Engineer: A leucine on a helix, with two alanines nearby, marks the site on our target, a PIN domain-containing protein from Xanthomonadales.

The target sequence is MSAQPPRIVLDSNVCLDLFAFQAPDLAPLLAALHSGAIEAVTDVECRAEWQRVLTYPQLKLDPAARERSLLDYDRWLRVLAHDADAQTVALPRCADPDDQKFLELALAANARWLLTRDHALLVLGRRTARAGLFEILTARAWVALRNLRGDTATPA

The starting nanobody is QVQLVESGGGLVQAGASLRLSCAASGSLLDLDFPVMGWYRQAPGKQRELVAAISVYTGRTNYADSVKGRFTISRDRAKNMVYLQMNSLKPEDTAVYYCNFILDEDYDNGGSWGQGTQVTVSS

Modelled complex:
């Protein structure tokens, strides 16, 4: 039996690309979620940001598209409860304080990856990787380095 | 600022080998974006990623069209990334570019160098 799938944290901008815009170059990431090759995780705070982001007028999402994106997120990201005050490992501090919650979630979930487009998070990836915590990558970099984990004879 | 310069292209016969180089003016380990790739663009076609490497871990991946023939590697001491191309075919003819793998090169064209021309005659 395989071990539990590795965990992944998705910043809101990656979730937009996957669920709202359905970017075709991220199809391998979506396939990895659907097959259970990876487990995407969130928490109450990160999910609250997702809900707010979907209402931004510049996204121009109609109400049906917003509802579908909310449902897709809740279907594929598992909400974790964790104690934010229990952190004892020195995480790097993000220049954008609104993004610190993603680092905290990735640590608490023992995630292998945090995916984001935000430069303020990406610049911390060297430090988190050297500390043995998690990698911070763009979604395209993740796809480029990782094919779907699983039996290649039956890709689904 | 890191500058990336491609070299090593040329005109070769099918079956030959070439080694492309990507020179960086700074430390690759200090870059914000830890994954680099080799891309190629044939006339009239879109630029395609053919090889990728993690600067931190050395993990690699390849497009199916080049797997087994091309090898991406790095030299940390010289701040170099290489593409060894063996068993070259006419369909490998293209301008080859190295770059960081960024979501933005999908959306805004990115910052690309001049590339290095590889031409494979039959």
């Amino acid at each position: 039996m395989s071990a539990q799938p590795p965990r992944i944290v998705l910043d809101s901008n990656v979730c937009l690309d996957l669920f709202a815009f359905q970017a075709p170059d991220l199809a391998p990431l979506l396939a990895a979620l659907h097959s259970g090759a990876i487990e995407a995780v969130t928490d109450v705070e990160c999910r609250a940001e997702w809900q707010r982001v979907l209402t931004y007028p510049q996204l121009k999402l109609d109400p049906a598209a917003r509802e579908r994106s909310l449902l897709d997120y809740d279907r594929w990201l598992r909400v974790l409860a964790h104690d934010a005050d229990a952190q004892t490992v020195a995480l790097p501090r993000c220049a954008d304080p609104d993004d610190q919650k993603f680092l905290e979630l990735a640590l608490a979930a023992n995630a292998r990856w945090l995916l984001t487009r935000d430069h303020a998070l990406l610049v911390l990836g060297r430090r988190t990787a050297r500390a043995g915590l998690f990698e911070i990558l763009t979604a395209r970099a993740w796809v480029a380095l990782r094919n779907l984990r699983g039996d290649t004879a039956t890709p689904a | 600022q890191v500058q990336l310069v491609e070299s090593g292209g040329g005109l070769v016969q099918a079956g030959a080998s070439l080694r492309l180089s990507c020179a960086a003016s700074g430390s690759l380990l200090d870059l914000d974006f830890p994954v680099m790739g080799w891309y190629r663009q044939a006339p009239g076609k879109q630029r395609e990623l053919v090889a990728a490497i993690s600067v931190y871990t050395g993990r690699t991946n390849y497009a199916d069209s080049v797997k087994g023939r091309f090898t991406i590697s790095r030299d940390r001491a010289k701040n170099m990334v290489y593409l060894q191309m063996n068993s070259l075919k006419p369909e490998d003819t293209a301008v080859y570019y190295c770059n960081f793998i960024l979501d933005e090169d999908y959306d805004n064209g990115g910052s690309w160098g001049q590339g290095t021309q590889v031409t494979v005659s039959s």

How do they meet?

Analyst: That leucine is L145, with each chain numbered sequentially rather than by an antibody scheme. The binder's V35 rests against it and the target's A141, while the binder's I101 lies on target residues R140, A141 and A144. All structures and binding effects here are model predictions, not experimental findings.

Engineer: Trial 1 is V35I, in the binder's CDR1. What happens?

Analyst: The modelled interface deteriorates sharply. Valine sits against the target's A141 and L145, but isoleucine yields no reliable pose. The space may be too tight for even one more carbon.

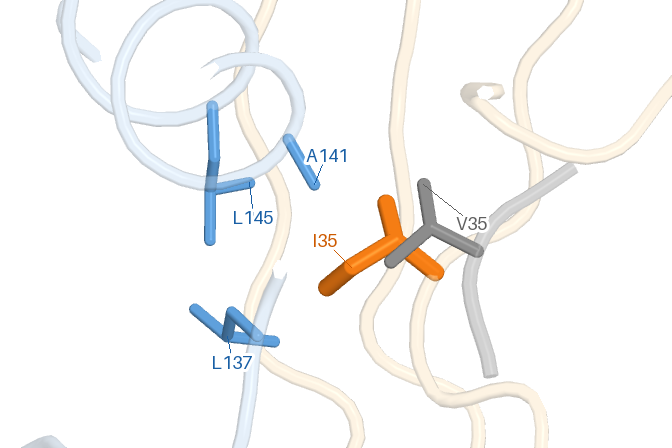
V35I near target A141, L137 and L145, with the old side chain gray, the new one orange and target residues blue. Only one of the repeated predictions is pictured each time, with dashes for its possible hydrogen bonds; only those that persist from model to model count as bonds in the text.

Engineer: And F33I, also in CDR1, in trial 2?

Analyst: The prediction is essentially unchanged. Phenylalanine only grazes the target's L122, and isoleucine, in a shifted pose, grazes L122 and T138, so little packing seems to be at stake.

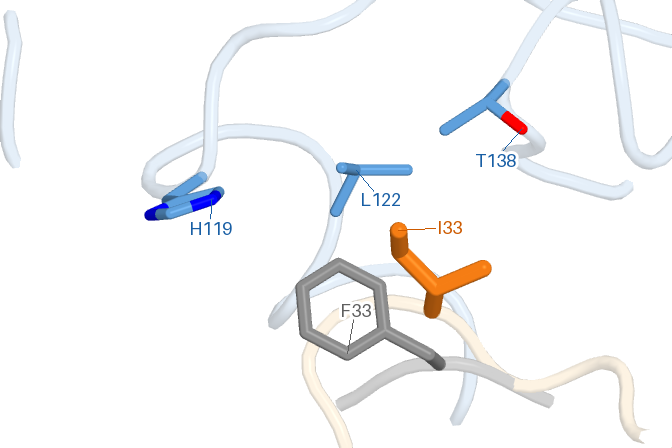
F33I with target H119, L122 and T138.

Engineer: Trial 3 pairs A52I and Y56V in CDR2.

Analyst: It comes out level with the start. I52 packs against the target's A144 and L145, which alanine only brushes, and V56 keeps target R126 while adding A129. The pose moves, however, and the binder's V35 and I101 each lose a contact, so the effects may cancel.

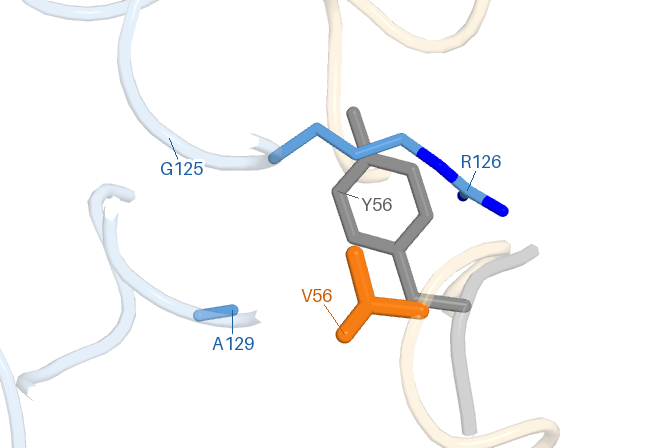
Y56V with target G125, R126 and A129.

Engineer: What does L102Y, in CDR3, do in trial 4?

Analyst: Predicted binding stays about the same. Leucine's backbone hydrogen bond to the target's R140 gives way to a glancing contact as the pose shifts, at no apparent net cost.

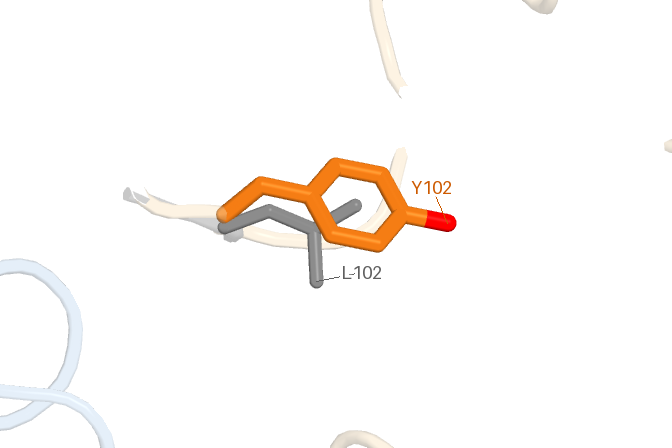
L102Y, with no target residue close enough to draw.

Engineer: Trial 5 is A52Y.

Analyst: That is a large predicted loss, with no dependable pose. Alanine lies just beside the target's A144 and L145, where an aromatic ring probably cannot fit.

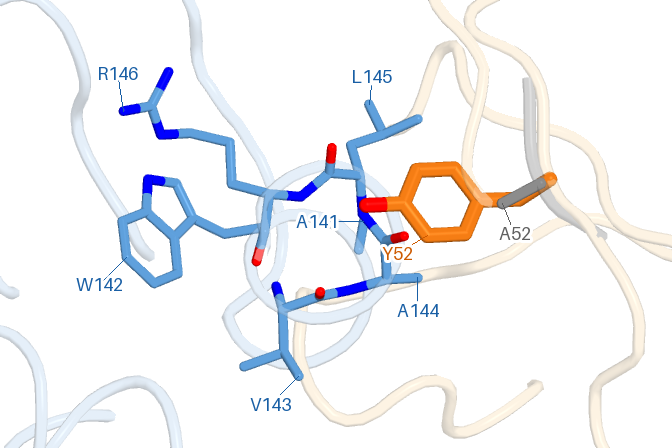
A52Y laid onto the earlier design's pose, beside target A141, A144 and L145.

Engineer: How about F33Y in trial 6?

Analyst: It makes no real difference to the prediction. Tyrosine hydrogen-bonds to the target's H119 and sits more closely on L122 than phenylalanine does, yet these contacts bring no evident advantage.

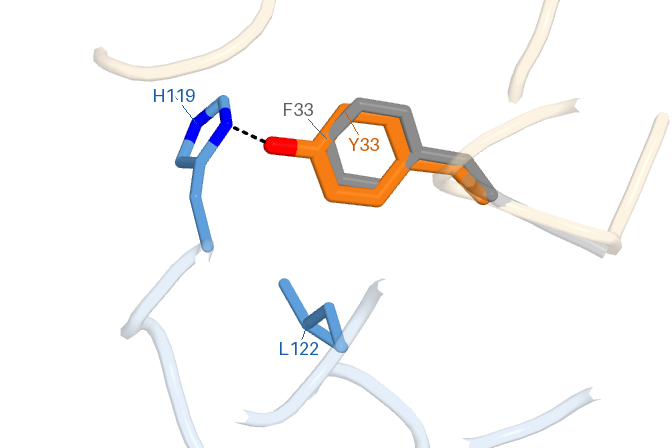
F33Y with target H119 and L122.

Engineer: Trial 7 combines T60H in CDR2 with L102G.

Analyst: The modelled interface improves, and both mutations carry forward. Histidine, like threonine, only skims the target's L145, and glycine keeps the backbone hydrogen bond to target R140. The pose shifts and the binder's R59 is no longer near the target's R112, which may ease repulsion. This trial cannot divide the credit.

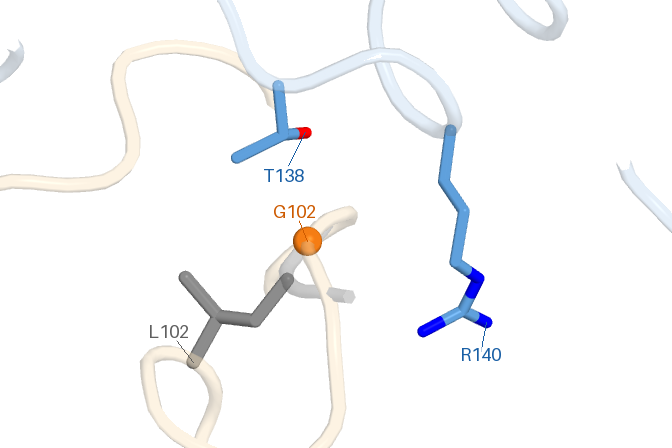
L102G with target T138 and R140.

Engineer: Trial 8 adds D32G in CDR1.

Analyst: It comes out ahead in the prediction and becomes the best design so far. Aspartate, by now hydrogen-bonded to the target's H119, gives way to a glycine that merely brushes H119, L122 and V123. The contacts do not explain the gain, though removing a charge beside hydrophobic residues or freeing the backbone might help.

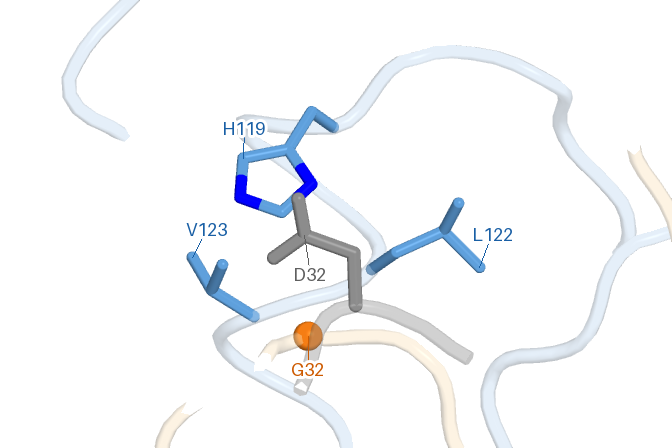
D32G with target H119, L122 and V123.

Engineer: What about trial 9, L31I in CDR1 with I101W in CDR3?

Analyst: The pair is predicted to weaken binding greatly. Binder position 31 stays peripheral, while tryptophan keeps isoleucine's contacts with the target's A141 and A144 and adds R140. Elsewhere, hydrogen bonds appear and the binder's L29 leaves target R126. The ring may be too bulky, but neither mutation is tested alone.

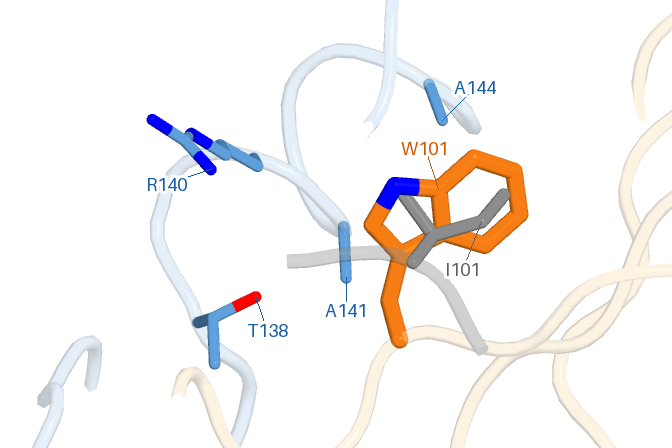
I101W with target T138, R140, A141 and A144.

Engineer: Trial 10 joins V35Y with S54T in CDR2.

Analyst: It falls far behind in the prediction. Tyrosine hydrogen-bonds to the target's E135 and reaches L137 and L145, but gives up A141, while threonine loses serine's faint contacts. The pose changes and the binder's N61 lets go of target L145, suggesting that the pair displaces the binder along this helix.

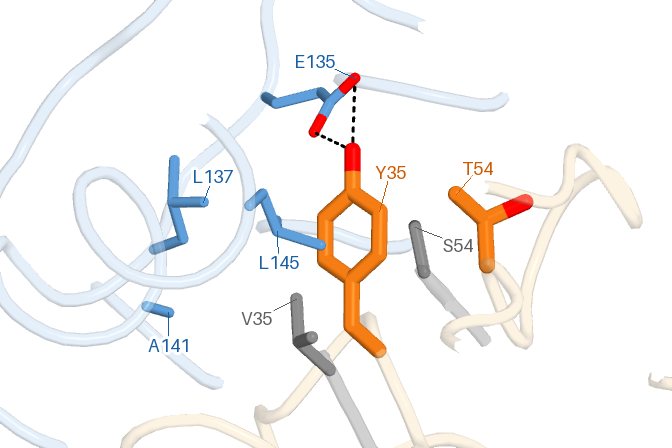
V35Y and S54T with target E135, L137, A141 and L145.

Engineer: And A52F with H60Y, in trial 11?

Analyst: The modelled interface deteriorates badly, leaving no trustworthy pose. In the best design so far, A52 nestles against the target's A144 and H60 hardly reaches target L145. Crowding at 52 would agree with A52Y, although H60Y may contribute.

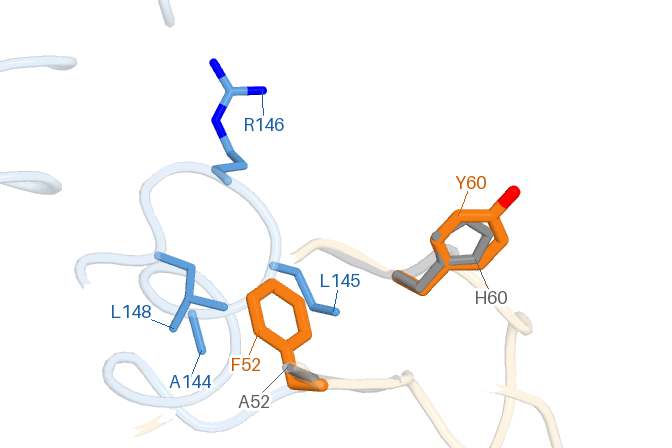
A52F and H60Y laid onto the earlier design's pose, beside target A144, L145, R146 and L148.

Engineer: Trial 12 changes two CDR1 neighbours, with P34D and V35M.

Analyst: The predicted loss is severe. Proline lies on the target's L122 and L137, and valine on its A141 and L145, whereas the variant cannot be placed with confidence. Either a charge among leucines or a longer side chain at 35 could be responsible.

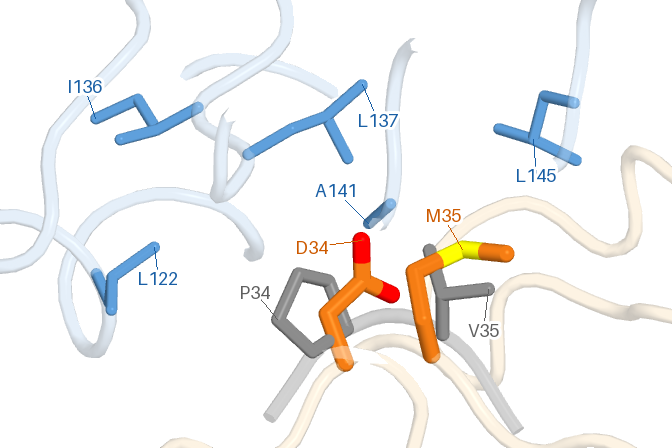
V35M and P34D with target L122, L137, A141 and L145.

Engineer: Trial 13 is P34R alone.

Analyst: This is predicted to strengthen binding, and it is kept. Arginine abandons proline's packing and only grazes the target's H119. However, the binder's F33 now settles on target L122 and V123, and its Y56 trades target G125 for A129. The benefit plausibly comes from rearranging the loop.

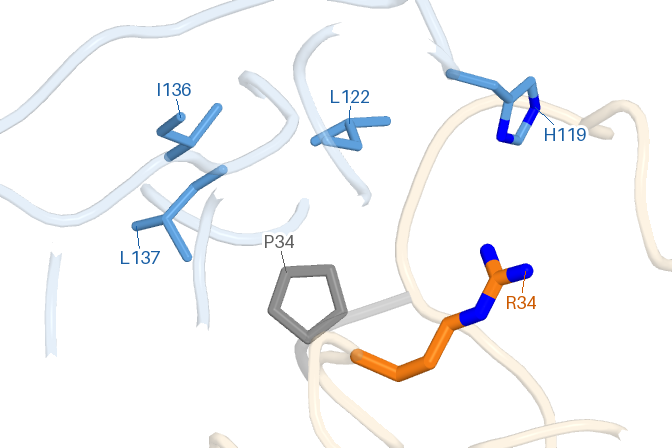
P34R with target H119, L122, I136 and L137.

Engineer: What follows from G32D and G102F in trial 14?

Analyst: They come out far behind the best design so far in the prediction. Aspartate turns a faint contact with the target's R126 into a salt bridge, but phenylalanine, like glycine, scarcely meets target R140. The binder's I101 also loses its backbone hydrogen bond to target T138. One or both glycines may permit a favorable loop shape.

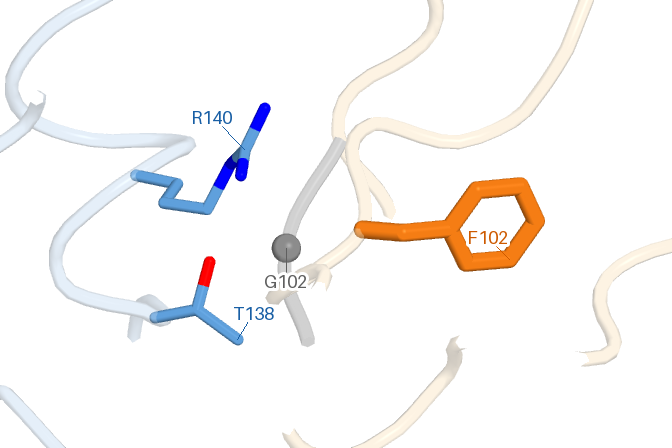
G102F with target T138 and R140.

Engineer: Trial 15 is H60T plus D103F in CDR3.

Analyst: The result is a predicted loss. Neither new residue holds a steady contact, and two salt bridges disappear: binder D103 to target R117, and binder R59 to target E135. Losing those charge pairs is a plausible cause.

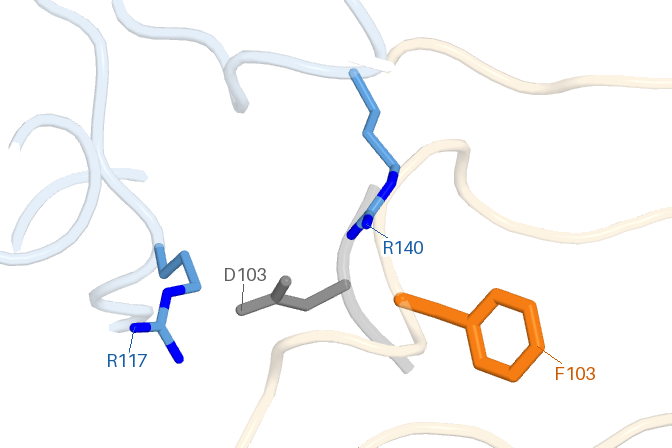
D103F with target R117 and R140.

Engineer: How does V35L fare in trial 16?

Analyst: It is predicted to weaken binding drastically. Valine's fit against the target's A141 and L145 gives way to no credible pose, which suggests that shape matters here as well as hydrophobicity.

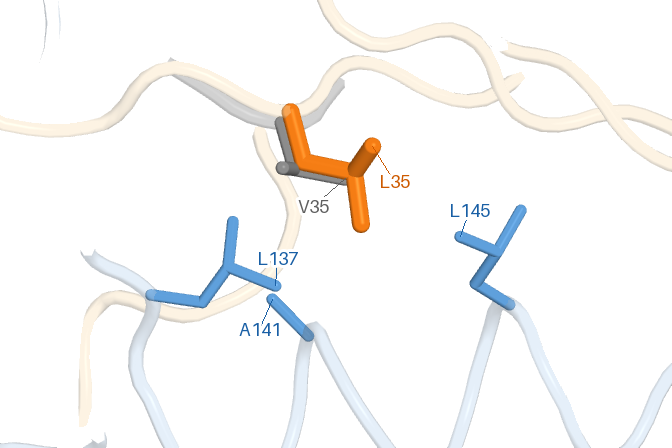
V35L with target L137, A141 and L145.

Engineer: Trial 17 takes H60T by itself.

Analyst: The modelled interface deteriorates. Both residues only skim the target's L145, but with threonine the binder's Y56 leaves target R126 and its R59 loses the salt bridge to target E135. Histidine therefore seems to help indirectly, perhaps by positioning CDR2.

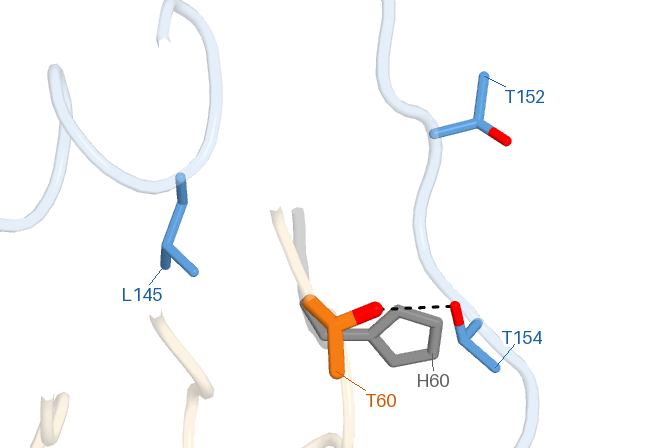
H60T with target L145, T152 and T154.

Engineer: And trial 18, F33L with D103F?

Analyst: That brings a large predicted loss. In a shifted pose, binder residue 33 moves from the target's L122 and V123 to G125 and A129, while F103 lands on target L122 without aspartate's salt bridge to R117. Either lost anchor could matter.

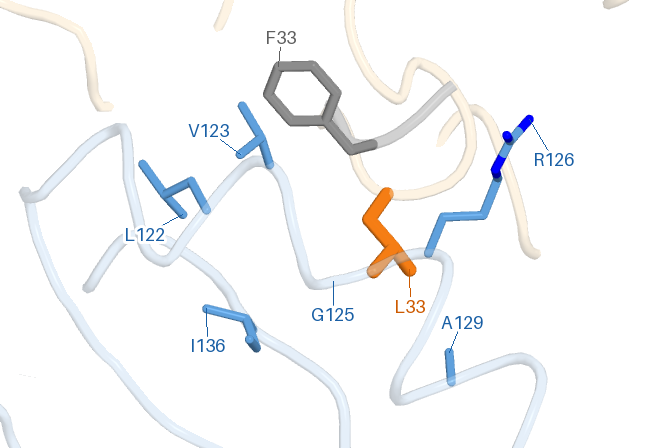
F33L with target L122, V123, G125 and A129.

Engineer: Which design is best overall?

Analyst: The one from trial 13, carrying D32G, P34R, T60H and L102G. It comes out far ahead of the start in the prediction, with a confidently modelled interface.

Its sequence is QVQLVESGGGLVQAGASLRLSCAASGSLLDLGFRVMGWYRQAPGKQRELVAAISVYTGRHNYADSVKGRFTISRDRAKNMVYLQMNSLKPEDTAVYYCNFIGDEDYDNGGSWGQGTQVTVSS

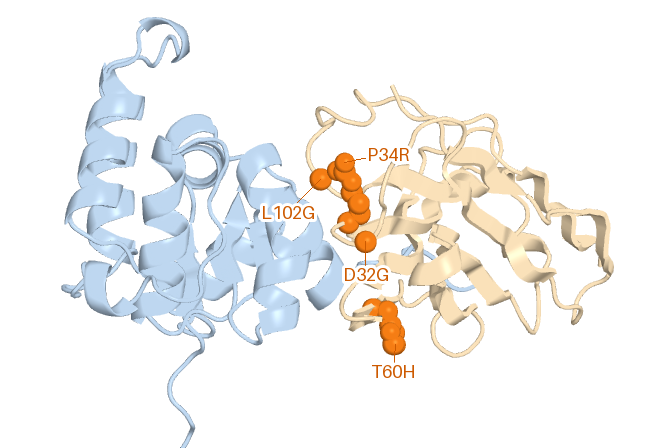
The whole final complex, with the target pale blue, the binder pale orange and side chains that differ from the start as orange spheres.

Engineer: So what does this target want from a binder?

Analyst: The predictions favor compact hydrophobic side chains against the target's A141, A144 and L145, supplied by the binder's V35, A52 and I101. The binder's aromatic F33 covers target L122 and V123, and its Y56 lies along target R126, A129 and R130, although both positions tolerate substitutions in the starting design. Complementary charges surround this packing, pairing binder D30, R59 and D103 with target R126, E135 and R117, respectively.

The predictions also favor binder residues that hardly touch the target and may shape the loops: glycine at 32, arginine at 34 and histidine at 60. Glycine at 102 accompanies them, but its own effect is never isolated. They disfavor enlarging valine at 35 or placing an aromatic ring at 52 and, on the evidence of paired mutations only, tryptophan at 101 or phenylalanine at 103. An extra hydrogen bond or salt bridge does not by itself assure a predicted gain.